Editing a minibinder against a DUF4911 domain-containing protein

The surface this binder covers, on a DUF4911 domain-containing protein from Thermincola, is a patch of hydrophobic strand residues ringed by polar and charged loops. The 91-residue binder lays helix 1 across the patch, with helix 3 alongside. Every structure and every effect on binding described here comes from computation, not experiment.

Target sequence: MGRRYKGKFCNRIQPDMLGTGEVYYEVRVDTDKINFFTKILEAHERLAFVVQVDPARGTLGMLSTKSQEHELMQVLQSLPLKIEIL

Starting binder sequence: HSEDEVMRAFVRAFRILNEIREDPVYSRTGDPRVERAIKRVRRRIRYIRNYEGDLDRAFRELKRAIRDLLKYIKGYDPSLIEELRRIAYAQ

Predicted structure:
Amino acid sequence: MGRRYKGKFCNRIQPDMLGTGEVYYEVRVDTDKINFFTKILEAHERLAFVVQVDPARGTLGMLSTKSQEHELMQVLQSLPLKIEIL
Amino acid sequence: HSEDEVMRAFVRAFRILNEIREDPVYSRTGDPRVERAIKRVRRRIRYIRNYEGDLDRAFRELKRAIRDLLKYIKGYDPSLIEELRRIAYAQ
Repeated sequence: MGRRYKGKFCNRIQPDMLGTGEVYYEVRVDTDKINFFTKILEAHERLAFVVQVDPARGTLGMLSTKSQEHELMQVLQSLPLKIEIL
Repeated sequence: HSEDEVMRAFVRAFRILNEIREDPVYSRTGDPRVERAIKRVRRRIRYIRNYEGDLDRAFRELKRAIRDLLKYIKGYDPSLIEELRRIAYAQ
């Protein structure tokens, strides 16, 4: 049972919300891997902040920075997961 | 506050925390109070991950955590401090 609140909080980051040095990626992974992927990103909290998780579609958002985005992509490429950047 | 303005504040806070850890004073001093305060702010940023509740409360909690962090980073890059203050004291 989740919370019953509806529509009070926009959980989708839009391009016009990003300032200089702020980047946002939406990715898709297999739905049975979403929890594992999220836990890995939490272990790399300096590289990415996970938002807007949709477990049914296997998608999530990653907030990062220009200074960290190259290292973030290296970490994603190193994982034993199929990751689609949308 | 509009929802978009609050979301922009969370995005800014996330970036600024990374830049604080990149400030030379951070590694030179190694002050564990700074690290603990950063973690408290990150905990409040996590409210937007799957948050379904009161956005005003989430923003108040973020601002309070940033005000606490500001106590420990005197001497850091003034532009980082100013950006944090703009969030912490937003109406």

Each round edits the baseline, the best binder so far.

The first round makes G53→L, at a loop glycine with no lasting target contact. The edit is predicted to be harmless and is not kept. Leucine finds no partner either, and the salt bridge from binder R21 to target E45 disappears without evident cost.

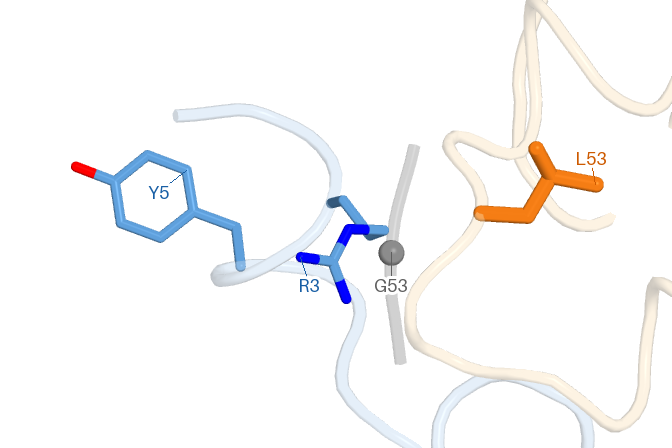
G53→L near target R3 and Y5, with the old side chain gray, the new one orange and target residues blue. The close-ups each come from a single predicted structure, whose polar contacts are dashed; a bond that most other predictions lack is treated as absent in the text.

Next, V11→I changes a helix 1 valine resting against target E22 and L63. This is expected to enhance affinity and becomes the baseline. Isoleucine keeps those partners and reaches target M17 and L18, so its extra carbon probably fills hydrophobic space that valine leaves empty. Binder R21 again loses its salt bridge.

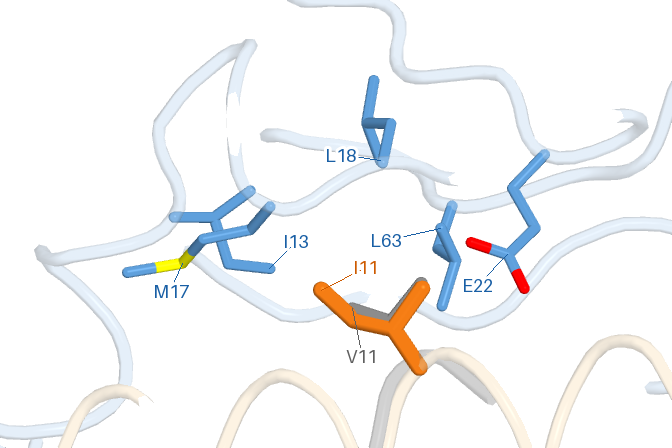
V11→I among target I13, M17, L18, E22 and L63.

M7→Y replaces a helix 1 methionine lying against target F9, I13 and M17. Predicted affinity holds steady, and methionine stays. Tyrosine keeps target F9 and M17 but trades I13 for R12, apparently an even exchange.

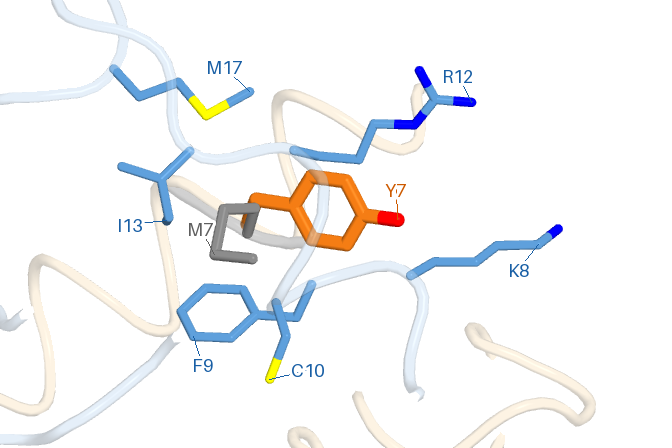
M7→Y beside target F9, R12, I13 and M17.

At the end of helix 3, N50→D alters an asparagine that only grazes target R3, R4 and Y5. The edit is predicted to be helpful and is carried forward. Aspartate settles against target R4 and hydrogen-bonds to the backbone of Y5, while binder F10 gains contact with target F9 and F49. A negative charge plausibly suits this basic stretch, although it forms no salt bridge.

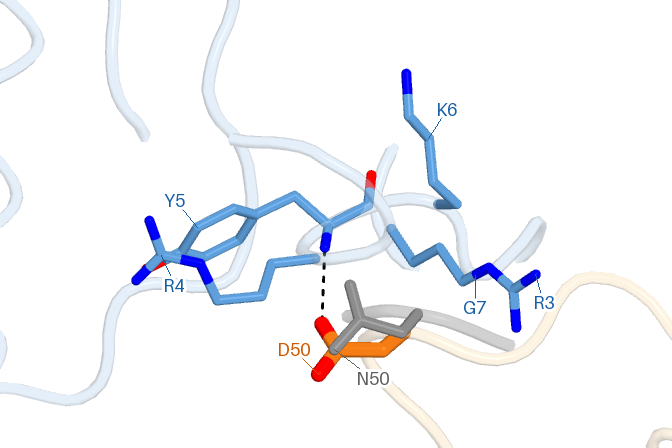
N50→D beside target R3, R4, Y5 and K6.

F14→Y adds a hydroxyl to a helix 1 ring that sits on target F49, L63 and S64. Expected affinity is essentially unchanged, so the baseline stands. Tyrosine preserves the packing and hydrogen-bonds to the backbone of target E45 and R46. Those bonds may only repay the cost of taking the hydroxyl out of water.

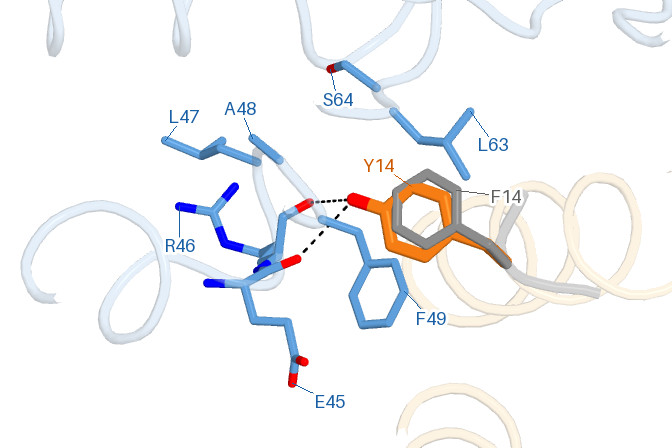
F14→Y with target E45, R46, F49, L63 and S64.

E52→R reverses the charge of a loop residue touching target K6. The reversal is predicted to be harmless and is set aside. Arginine touches the same lysine, suggesting that charge matters little at this spot.

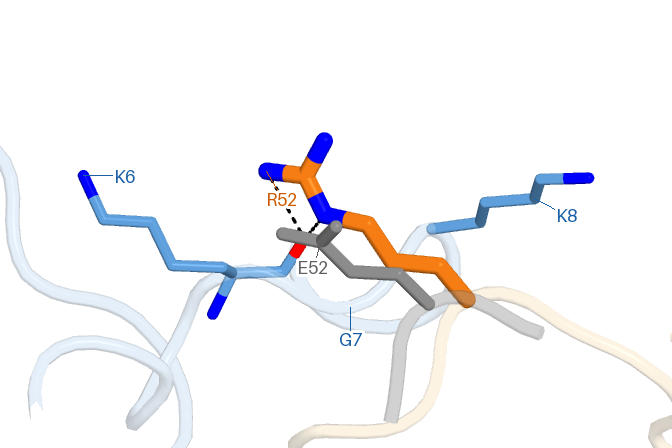
E52→R near target K6, G7 and K8.

The next round combines R12→H/F14→H/R15→F on helix 1. Both arginines form salt bridges with target E22, binder R12 also hydrogen-bonding to the backbone of target M17 and binder R15 to that of target T20. Binder F14 lies on target F49, L63 and S64. The combination is expected to reduce affinity and is dropped. Binder H12 has no stable contact, H14 retains only target F49, and F15 shifts to target L63, S64 and T65. Binder F10 and I11 lose some packing too. Losing both the arginine network and hydrophobic cover is a likely cause, but no single edit can be blamed.

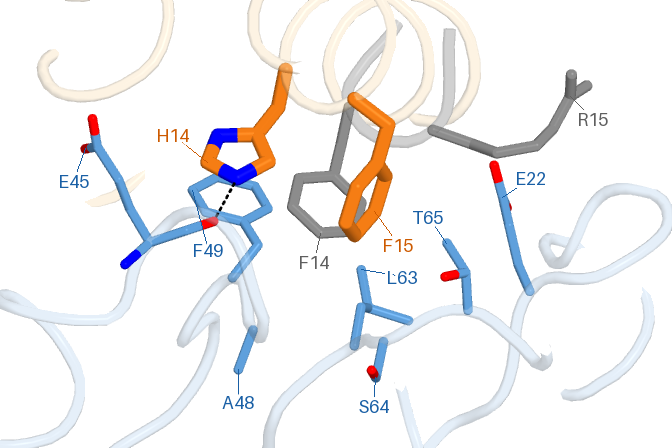
R15→F/F14→H with target E22, F49, L63, S64 and T65.

R21→A trims a helix 1 arginine that by now has no persistent target contact. It is predicted to be harmless and is not adopted. Alanine also touches nothing on the target, consistent with a position outside the working interface.

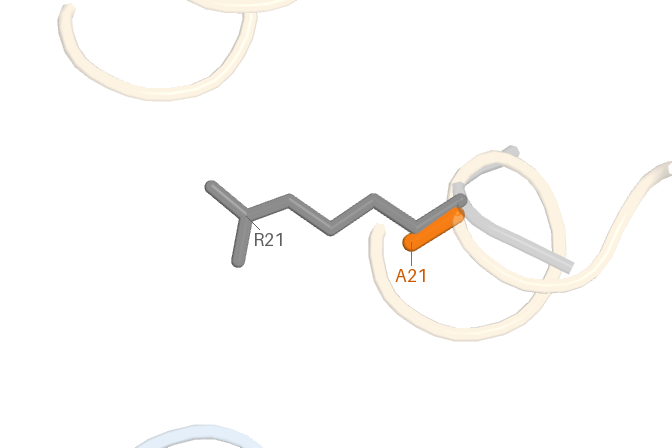
R21→A, with no target residue close enough to draw.

A13→S changes another helix 1 residue that does not engage the target. The predicted effect is neutral, and alanine remains. Serine gains no partner, so its hydroxyl presumably adds nothing to the interface.

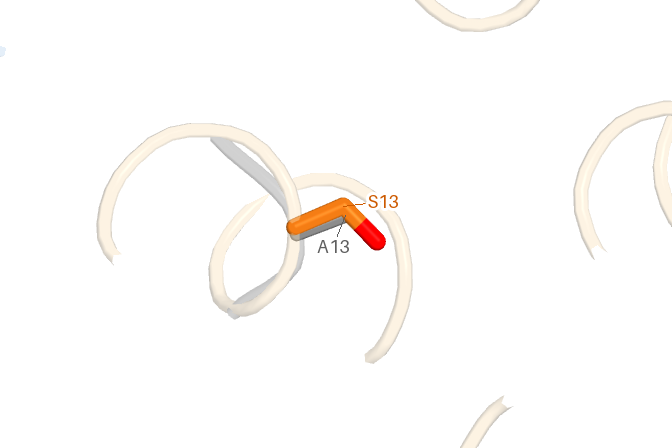
A13→S, with no target residue within drawing range.

Y51→F removes the hydroxyl from a loop tyrosine that brushes target K6, G7 and K8. This is predicted to be harmless, and the baseline is retained. Phenylalanine still skims target K6 and G7, contacts probably too light for the hydroxyl to matter.

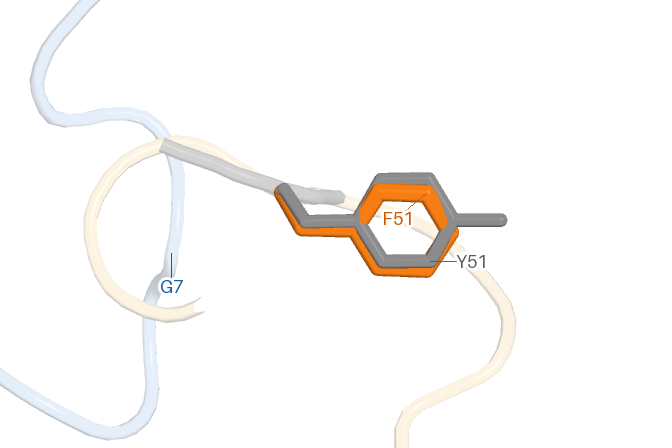
Y51→F near target G7.

In helix 1, R8→Q replaces an arginine that hydrogen-bonds to the backbone of target D16 and leans on M17. No real shift in affinity is expected, and arginine stays. Glutamine loses the hydrogen bond but keeps the methionine contact, which suggests the bond is dispensable.

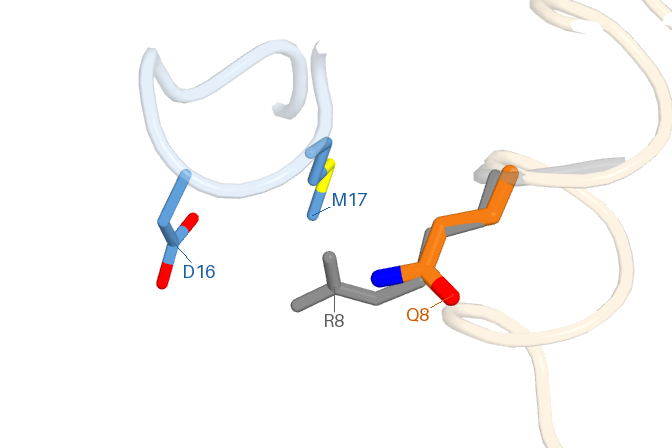
R8→Q beside target D16 and M17.

F10→M/F14→Y/I45→L spans both helices. Binder F10 contacts target F9, F49, V51 and L63, binder F14 covers target F49, L63 and S64, and binder I45 meets target F49 from helix 3. Together the edits are predicted to be helpful, and all three enter the baseline. Methionine keeps only target F9 and F49, and leucine stays on F49. Tyrosine holds the old ring contacts, adds target A48, and hydrogen-bonds to the backbone of target E45, R46 and A48. Elsewhere, binder D4 gains a salt bridge with target R12, while binder I11 loses target M17.

Since F14→Y alone is neutral, the gain seems to need at least one of its companions. Repacking around target F49 may let the tyrosine seat better, but the round cannot apportion credit.

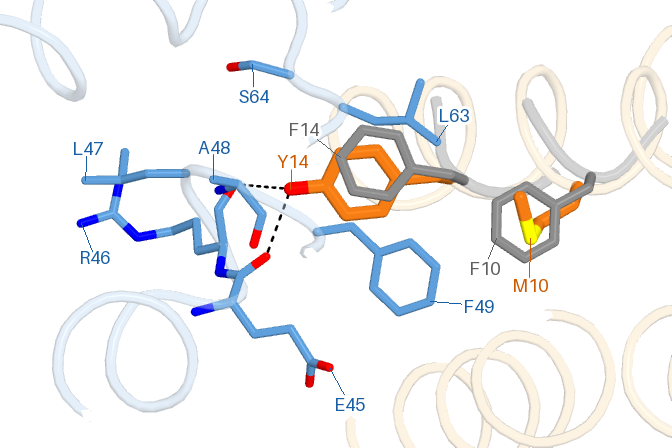
F14→Y/F10→M with target E45, R46, A48, F49 and L63.

R8→F edits an arginine that now has a salt bridge to target D16, besides its backbone hydrogen bond there and its contact with target M17. The swap is predicted to be harmless and is not kept. Like glutamine, phenylalanine retains only the methionine contact, so the polar links to target D16 again appear optional.

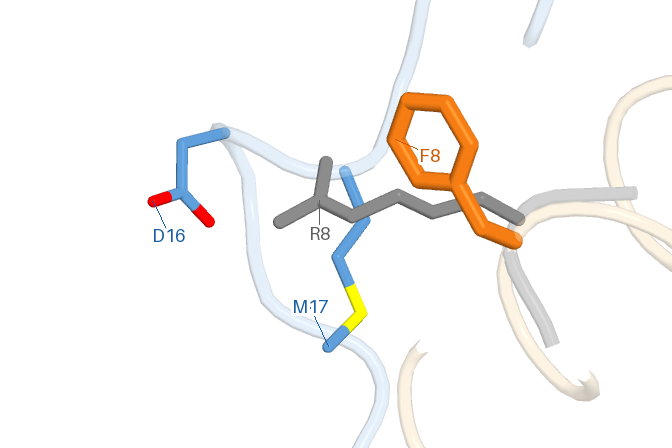
R8→F beside target D16 and M17.

Further along helix 1, N18→Y replaces an asparagine that hydrogen-bonds to the backbone of target R46 and rests on T65. The edit is predicted to be harmful and is discarded. Tyrosine gives up both and moves to target S67 and Q68. Although binder Y14 gains a hydrogen bond to target Q68, binder R15 loses its hold on target T20 and G21, and binder E22 loses its bond to target S67. The large ring probably crowds a site suited to a small polar group.

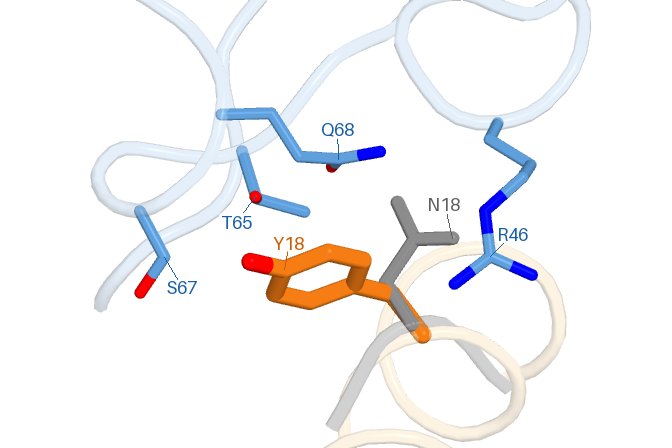
N18→Y among target R46, T65, S67 and Q68.

I11→W puts a bulky ring in place of the isoleucine that contacts target L18, E22 and L63. Affinity is expected to fall, so isoleucine stays. Tryptophan keeps target L63 but exchanges L18 and E22 for I13 and M17, and binder R8, Y14 and N18 each lose contact. The site seems to have room for a little more than valine, but not enough for tryptophan without disturbing the helix.

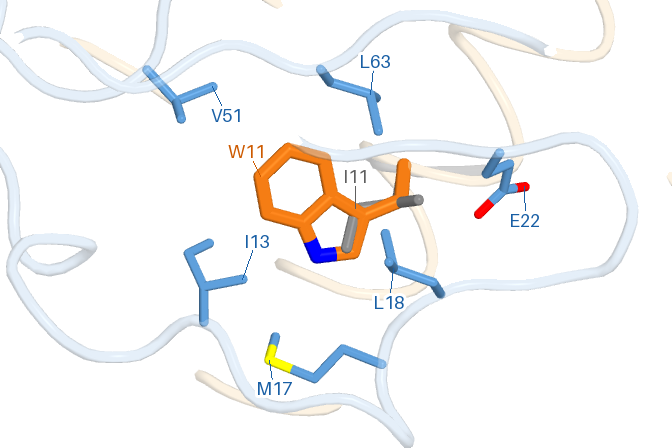
I11→W among target I13, M17, L18, E22 and L63.

E3→K reverses a charge near the start of helix 1, where glutamate forms salt bridges with target K8 and R12. It is predicted to be harmless and is not carried forward. Lysine loses the bridges and lies against target F9. The new packing may compensate, or such peripheral ion pairs may simply be worth little.

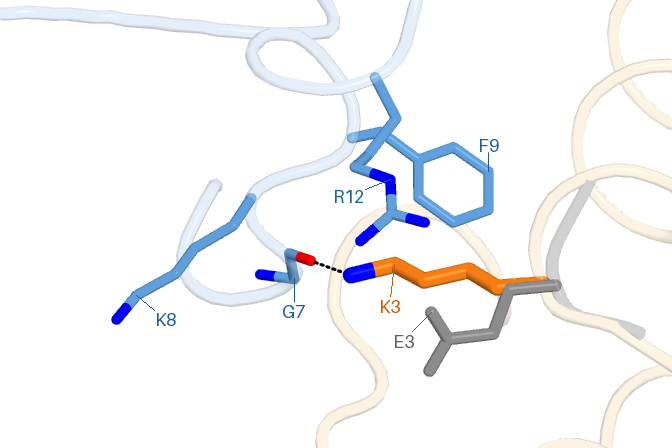
E3→K near target K8, F9 and R12.

The best design overall carries F10→M/V11→I/F14→Y/I45→L/N50→D. It is predicted to bind far better than the starting binder, with a confidently modelled interface.

Final binder sequence: HSEDEVMRAMIRAYRILNEIREDPVYSRTGDPRVERAIKRVRRRLRYIRDYEGDLDRAFRELKRAIRDLLKYIKGYDPSLIEELRRIAYAQ

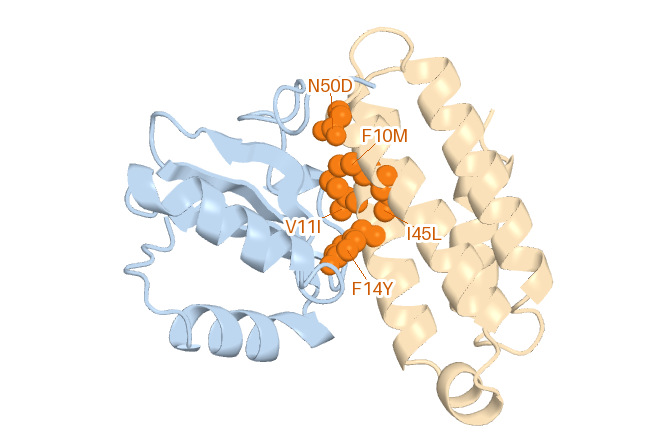
The final complex, with the target pale blue, the binder pale orange and side chains that differ from the start as orange spheres.

The predictions favor a closely fitted hydrophobic center over target F9, L18, F49 and L63. Binder position 11 does best with isoleucine, a medium branched side chain. Position 14 suits an aromatic ring, with tyrosine favored in the company of M10 and L45. Around that center, they favor keeping binder R12 and R15 on target E22, though these are tested only in a group, a small hydrogen-bonding residue at binder position 18, and aspartate at 50 against the target's basic N-terminal stretch.

The edits to avoid are bulky rings at binder positions 11 and 18, and replacing 12, 14 and 15 together in a way that strips their salt bridges and packing. Binder positions 3, 7, 8, 13, 21 and 51 to 53 tolerate the substitutions tried, with no predicted gain.